The target is large ribosomal subunit protein uL18 from Legionella pneumophila.

Target sequence: MNKQNARHRRGLKAKALIRKTGRSRLVVYRSGVHIYSQIVKSDQLGDKVLVASSTIDKELRSSLTGKSKVEQASLVGQLLGKRAKAAGITQVAFDRAGYKYHGRVKALAEGAREAGLDF

Starting minibinder sequence: SAKDELIRELEEAVKEFEGAAKETAGVNPILAYAYEIFAHVTKDIKGKLYEPRVRKELERFLEFAKRHMRNKPVIRKLIRIIERYLASQ

This is the structural model for those sequences.
Amino acid sequence: MNKQNARHRRGLKAKALIRKTGRSRLVVYRSGVHIYSQIVKSDQLGDKVLVASSTIDKELRSSLTGKSKVEQASLVGQLLGKRAKAAGITQVAFDRAGYKYHGRVKALAEGAREAGLDF
Amino acid sequence: SAKDELIRELEEAVKEFEGAAKETAGVNPILAYAYEIFAHVTKDIKGKLYEPRVRKELERFLEFAKRHMRNKPVIRKLIRIIERYLASQ
Repeated sequence: MNKQNARHRRGLKAKALIRKTGRSRLVVYRSGVHIYSQIVKSDQLGDKVLVASSTIDKELRSSLTGKSKVEQASLVGQLLGKRAKAAGITQVAFDRAGYKYHGRVKALAEGAREAGLDF
Repeated sequence: SAKDELIRELEEAVKEFEGAAKETAGVNPILAYAYEIFAHVTKDIKGKLYEPRVRKELERFLEFAKRHMRNKPVIRKLIRIIERYLASQ
């Protein structure tokens, strides 16, 4: 098995493990103007949103003013992690939904880690 | 046209998400916030339907909807709308 196949297989294996263990997922959606994140957990009726954070969040409104999109994404991630910890959530699986791990997606993930999320 | 019909359906979906957010806000503020997110994302996608990369944006939004709240009626409706459009293209 070459390295490219192993890396692809590890991605599929991680996704299958998430389903098997029932860990909450950190999921991201990025638009041109905004970035949105949620922590969700599957149950018998589908996914349940446990916490959320985004650039539309009123709690962040003044903190986002004058910041770059990458800086804003970091703040969104930090708020997500703060809310997750308050809800008793520390371990999540990061599901980047096909986005490359750079730019705003990376900044959000790093902000969530800084706030104490483990993934 | 197929895009004009999708625009009309997405406009209806935005109103349904906003209504769901308002209806839910006093009972489940986390779910209400999730509905607000879907309303905002749907508005953004609607405004981009004539841009060159719209198919990729629709596919990403479809994946987002399927991964997060696919069992909610308004979300299932959105999923069917987008899937129908993509299948016809």

Every structure and every verdict on binding here comes from prediction rather than measurement.

What happens when the binder takes the edit R to K at position 60, where its arginine in helix 3 rests against target Y99?

Result: Predicted affinity is about the same, so the starting design remains the best design so far. The lysine still meets target Y99, although it lies near the like charge of target R30. Either long side chain seems adequate.

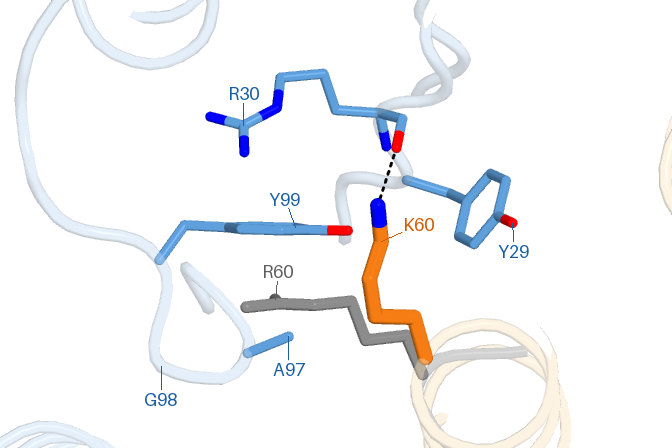
R to K at position 60 near target R30 and Y99, with the old side chain gray, the new one orange and target residues blue. The close-ups each come from a single predicted structure, whose polar contacts are dashed; the text follows the consensus of the predictions, so the two can differ.

In binder helix 2, A34 grazes target Q38 and V49, while I37 contacts target Y36. How does a variant with A to G at position 34 and I to F at position 37 fare?

Result: It scores about level with the start and is set aside. The phenylalanine reaches target Y29, Y36, S54 and I56, but binder V41 loses target Y36, so gains and losses may cancel.

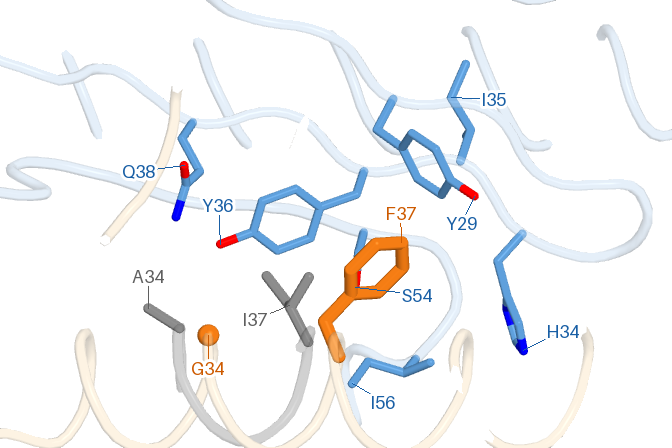
A to G at position 34 and I to F at position 37, near target Y29, Y36 and I56.

Binder I45 brushes target Y29, and binder H68 sits against target V27. What follows from I to N at position 45 with H to S at position 68?

Result: Predicted affinity falls sharply. The variant cannot be placed reliably on the target, so its contacts are unknown, and neither edit can be blamed alone.

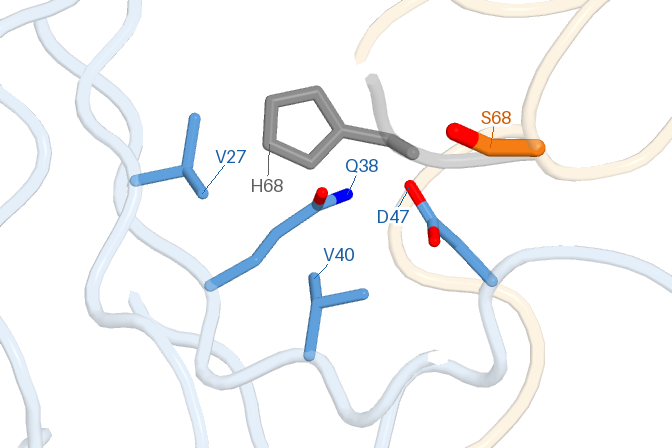
H to S at position 68, beside target V27, Q38 and V40.

Binder Y33 lies against target A52, S53 and D57 and hydrogen-bonds to S54 and D57. What does Y to A at position 33 do?

Result: The edit is expected to reduce affinity. Alanine only skims target A52, and losing both the ring's packing and the hydrogen bonds is the likely cause.

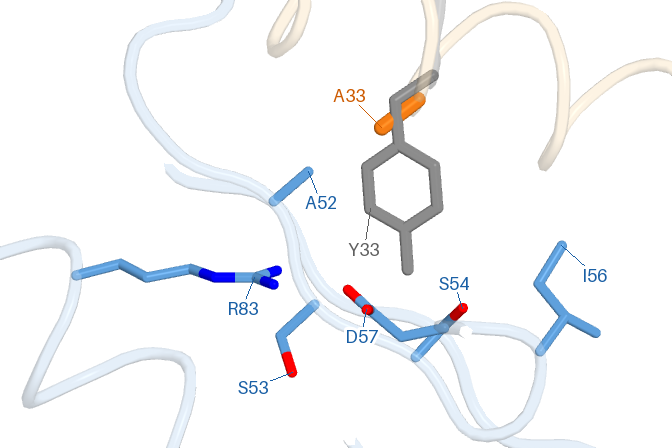
Y to A at position 33, with target A52, S54 and D57.

How about Y to W at position 33, which exchanges the same tyrosine, bonded to target S54 and D57, for another aromatic residue?

Result: This variant scores below the start. Its placement is uncertain, so no new contacts can be described. Possibly the bulkier ring, which has no hydroxyl, cannot reproduce the tyrosine's fit.

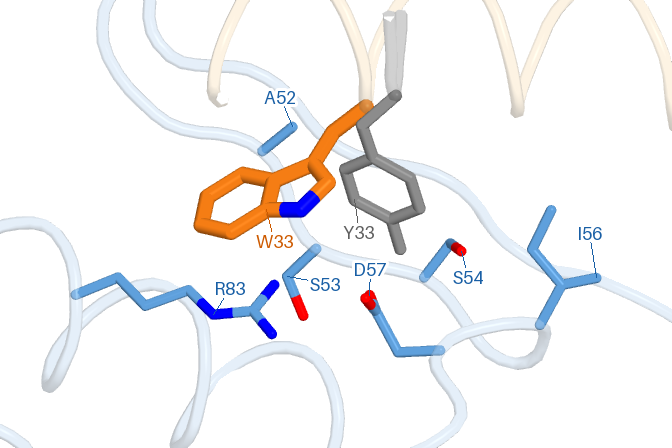
Y to W at position 33, with target A52, S54 and D57.

Binder V41 touches target Y29 and Y36, while the binder's loop residue N71 meets target G46 and hydrogen-bonds to the backbone of L45. What comes of V to F at position 41 plus N to W at position 71?

Result: Predicted affinity hardly moves, and neither edit is kept. The phenylalanine adds target S31 and H34, and the tryptophan trades the backbone bond for packing. Touching more of the target does not appear to be enough.

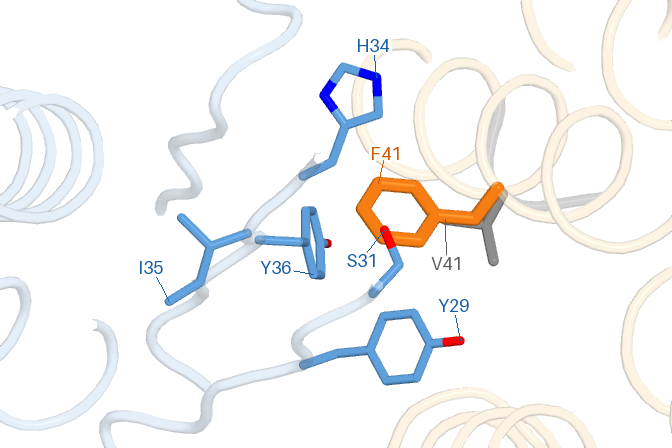
V to F at position 41, among target Y29, S31, H34 and Y36.

Binder R67 forms a salt bridge with target D95 and a backbone hydrogen bond with R25, close to the like charge of K15. What if R to Y at position 67 accompanies I to Y at position 45, where isoleucine just reaches target Y29?

Result: The variant ranks alongside the start, which stays in place. Binder Y45 packs against and hydrogen-bonds to target Y29, whereas binder Y67 only grazes target R25. The new bonding may offset the lost salt bridge.

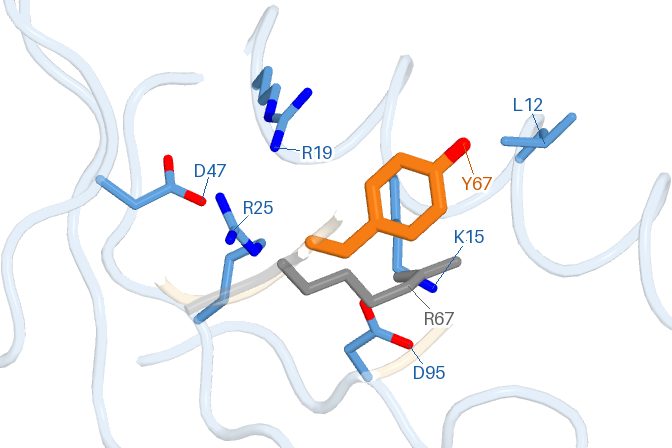
R to Y at position 67, near target K15, R25 and D95.

Does H to N at position 40 matter, given that this binder histidine leans on target I56?

Result: The modelled interface is about as good as before, and the edit is not retained. Asparagine contacts target Y36 as well as I56, suggesting that a smaller polar residue can serve here.

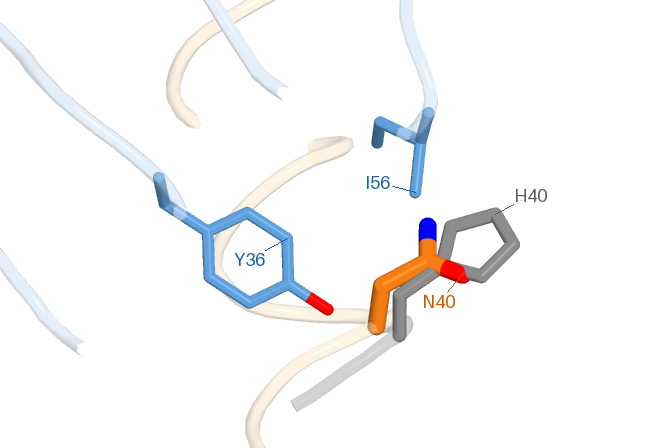
H to N at position 40, beside target Y36 and I56.

Binder I30 rests on target V49 and L50, and binder V41 on target Y29 and Y36. What is the effect of I to V at position 30 with V to I at position 41?

Result: Predicted affinity rises greatly, and this becomes the best design so far, with both edits carried forward. Binder V30 adds target V51, while binder I41 keeps the same tyrosines. Elsewhere, binder F64 gains target V28. Removing a carbon at one site and adding one at the other may seat helix 2 better on the target's strands, though the contributions cannot be separated.

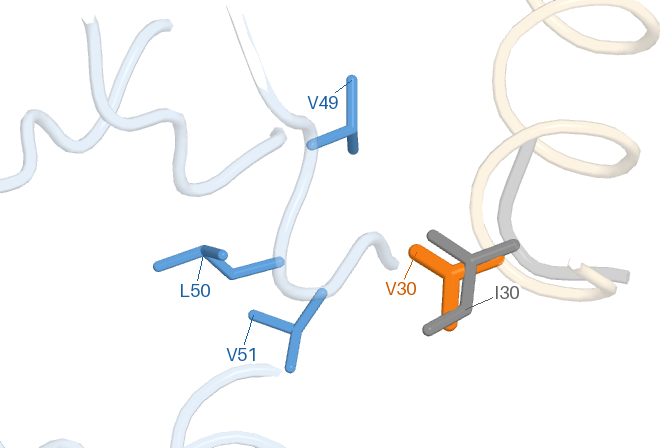
I to V at position 30, against target V49, L50 and V51.

In this design, binder Y33 contacts target A52 and hydrogen-bonds to S54 and D57, while binder D44 lightly touches target S31. How do Y to L at position 33 and D to N at position 44 perform?

Result: The variant is expected to be a much weaker binder. Leucine retains target A52 but cannot make the tyrosine's hydrogen bonds, and asparagine stays marginal. Position 33 is the likelier cause, although it is not isolated here.

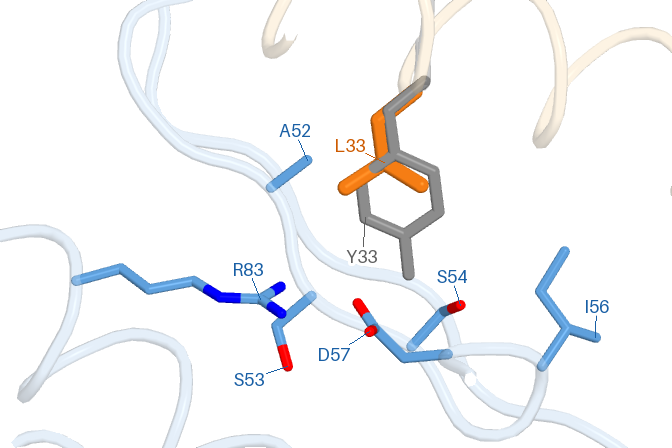
Y to L at position 33, near target A52, S54 and D57.

Binder I41 nestles against target Y29 and Y36. What does I to M at position 41 bring?

Result: The modelled interface deteriorates severely. Methionine touches the same tyrosines, so its own contacts do not explain the drop. Neighbouring binder H40 loses its hydrogen bond to target Y36 and its contact with H34, hinting that the flexible, unbranched chain seats the helix differently.

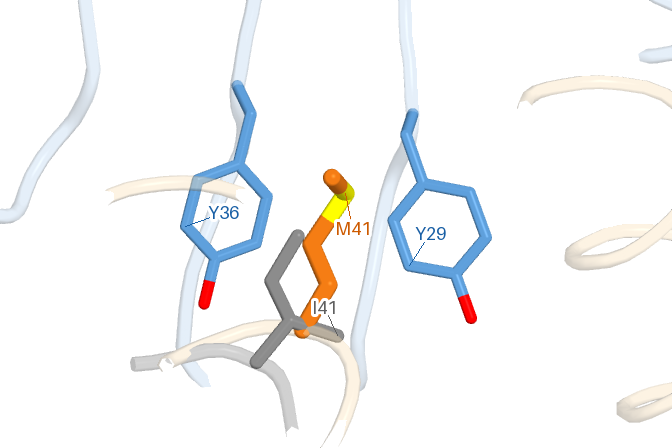
I to M at position 41, beside target Y29 and Y36.

What happens with Y to W at position 33 and I to L at position 37, replacing the binder tyrosine bonded to target S54 and D57 and the isoleucine lying on target Y36?

Result: The pair scores far below the best design so far, and no dependable bound arrangement emerges. Tryptophan alone is unfavorable in the starting design, so it probably contributes. The leucine's share is unknown.

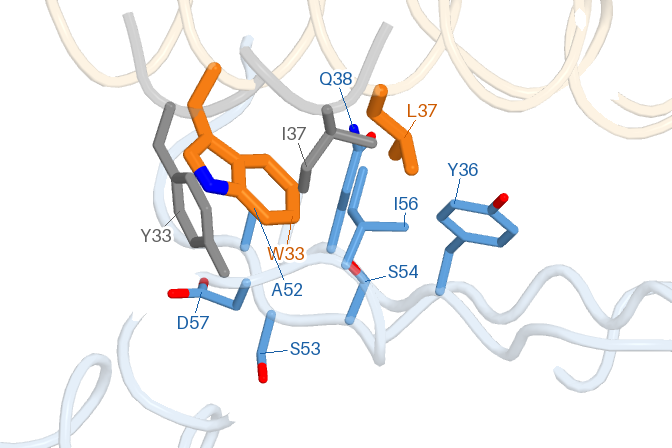
Y to W at position 33 and I to L at position 37, near target Y36, S54 and D57.

The edit Y to S at position 33 puts another hydroxyl-bearing residue in place of the binder's partner for target A52, S54 and D57. How does it compare?

Result: It is expected to reduce affinity substantially. Serine makes only glancing contact with target A52. A hydroxyl apparently needs the tyrosine's long, rigid ring to carry it to its partners.

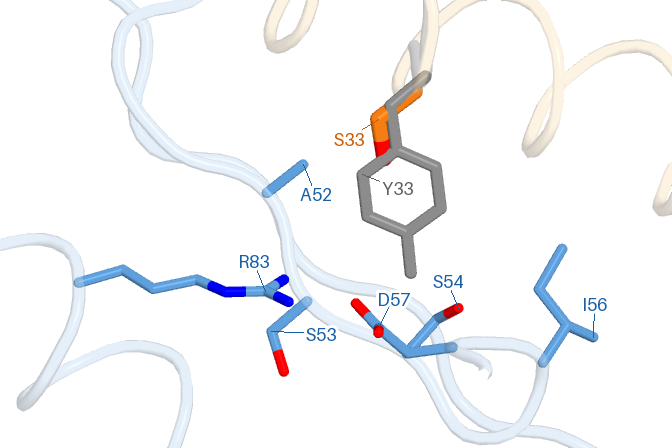
Y to S at position 33, with target A52, S54 and D57.

With binder Y33 bonded to target S54 and D57, and binder R60 against target Y99, what do Y to D at position 33 and R to H at position 60 produce?

Result: Predicted affinity falls steeply. Histidine keeps target Y99 and adds Y29, but aspartate finds no lasting contact. Its short reach and negative charge near target D57 plausibly hurt, though the histidine is not tested separately.

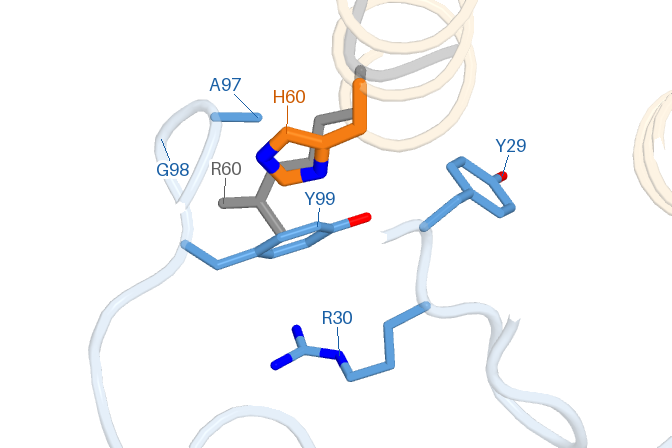
R to H at position 60, near target Y29 and Y99.

Binder K48 only skims target S31 and G32. What is the outcome of K to Y at position 48?

Result: A weaker binder is expected. The tyrosine has no stable target partner, and binder H40 loses its hydrogen bond to target Y36. The cost may therefore be indirect, arising further along helix 2.

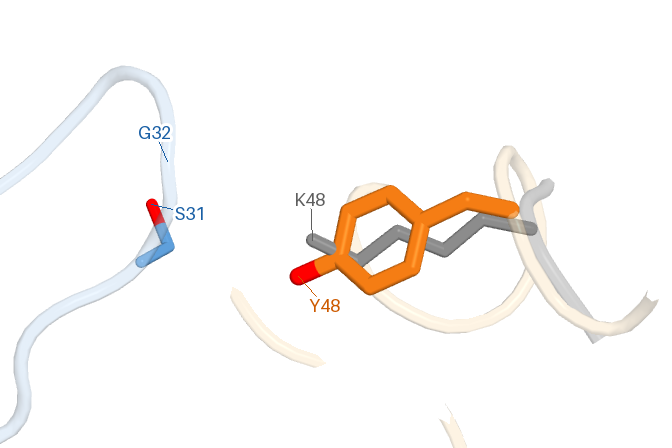
K to Y at position 48, near target S31 and G32.

Binder H68 now lies against target V27, Q38 and V40, with a hydrogen bond to Q38. Where does H to T at position 68 lead?

Result: The modelled interface improves, making this variant the best design so far. Threonine keeps those packing partners without the hydrogen bond, and binder R60 gains target Y29, although binder R70 loses its salt bridge to target D47. A compact, branched side chain with a methyl group may suit the target's valines better than a ring.

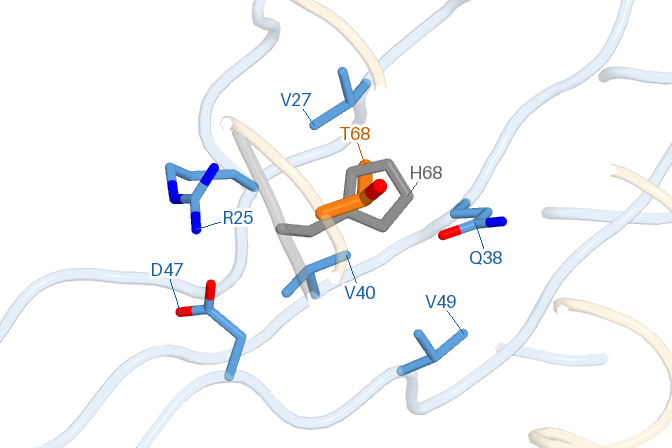
H to T at position 68, among target V27, Q38 and V40.

Starting from that threonine, set against target V27, Q38 and V40, what does T to N at position 68 do?

Result: The variant scores below the best design so far, so threonine stays. Asparagine makes only faint contact with those target residues and D47. Its polar amide is probably a poorer match for the valines.

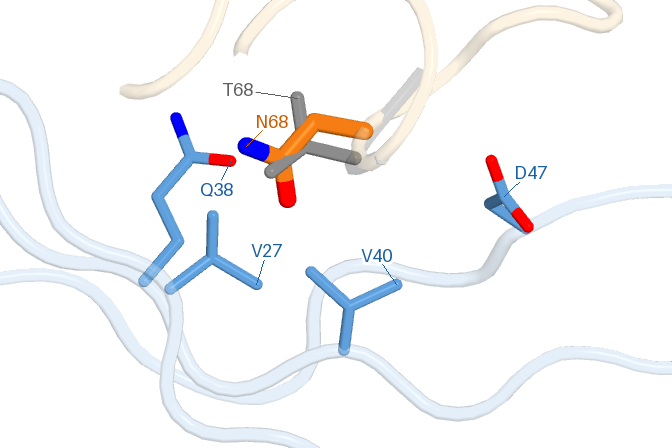
T to N at position 68, near target V27, Q38, V40 and D47.

Binder I41 meets target Y29 and Y36, and binder F64 spreads over target V27, V28, Y29 and Q38. How does I to L at position 41 with F to L at position 64 turn out?

Result: There is a large fall in predicted affinity. Binder L41 keeps both tyrosines, but binder L64 holds only target Y29. The missing ring may matter, yet methionine at position 41 also keeps its partners and fares badly, so either edit could be responsible.

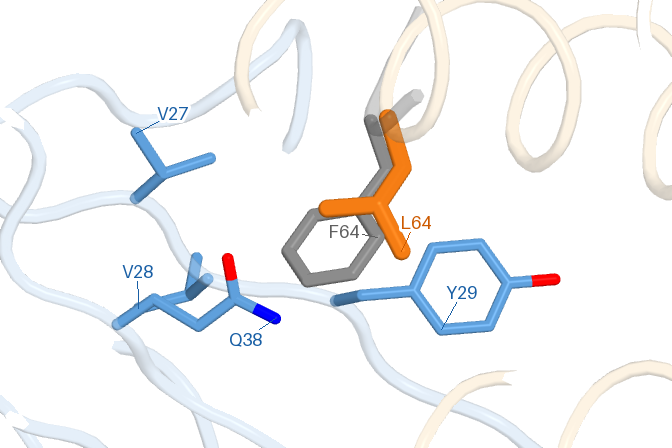
F to L at position 64, with target V27, V28, Y29 and Q38.

What about V to T at position 30, where the binder's valine covers target V49, L50 and V51, together with F to I at position 64, where its ring spans target V27, V28, Y29 and Q38?

Result: The modelled interface deteriorates, and both edits are dropped. Threonine keeps the valine's partners, while isoleucine loses target V28 and Q38. Reduced coverage, a hydroxyl on a hydrophobic patch, or both could account for it.

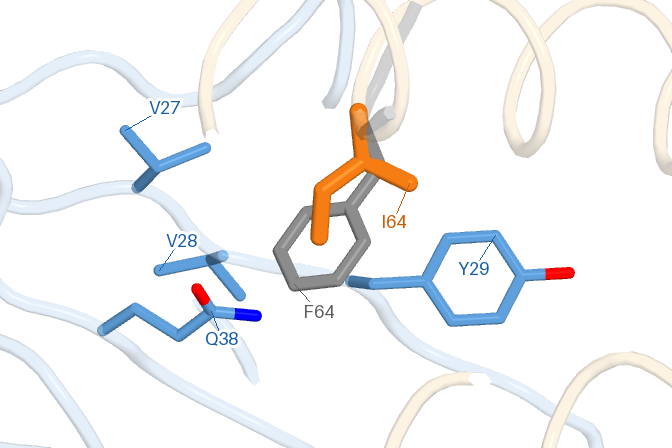
F to I at position 64, with target V27, V28, Y29 and Q38.

The best design overall carries I to V at position 30, V to I at position 41 and H to T at position 68. Its interface is confidently modelled, and it is expected to be a much stronger binder than the start.

Final sequence: SAKDELIRELEEAVKEFEGAAKETAGVNPVLAYAYEIFAHITKDIKGKLYEPRVRKELERFLEFAKRTMRNKPVIRKLIRIIERYLASQ

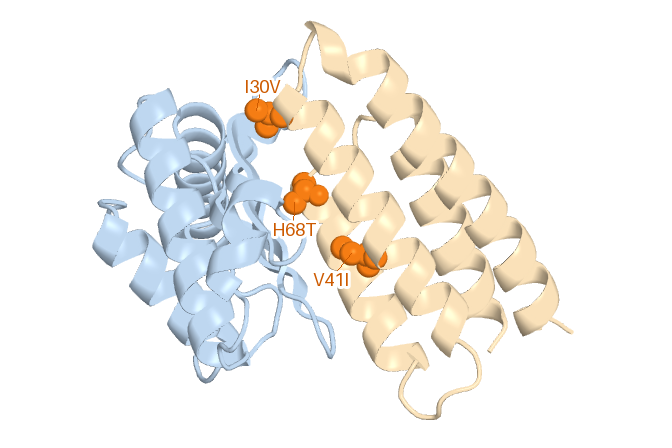
The whole final complex, with the target pale blue, the binder pale orange and side chains that differ from the start as orange spheres.

Against this target, the predictions favor close-fitting, largely hydrophobic side chains laid across its strands. In binder helix 2, they favor tyrosine at position 33, which combines packing on target A52 with hydrogen bonds to S54 and D57. Every variant that replaces it scores lower. They also favor the pairing of valine at position 30, on target V49, L50 and V51, with isoleucine at position 41, on target Y29 and Y36.

In binder helix 3, the preferred choices are threonine at position 68, against target V27, Q38 and V40, and probably phenylalanine at position 64, though that ring is only ever changed alongside another edit. Binder positions 37, 40, 60 and 67 also contact the target but appear more tolerant, at least in the starting design.

The predictions argue against methionine at position 41, asparagine in place of threonine at position 68 and tyrosine at position 48. Variants that add aromatic bulk elsewhere bring no predicted gain, so side-chain shape seems a better guide here than size.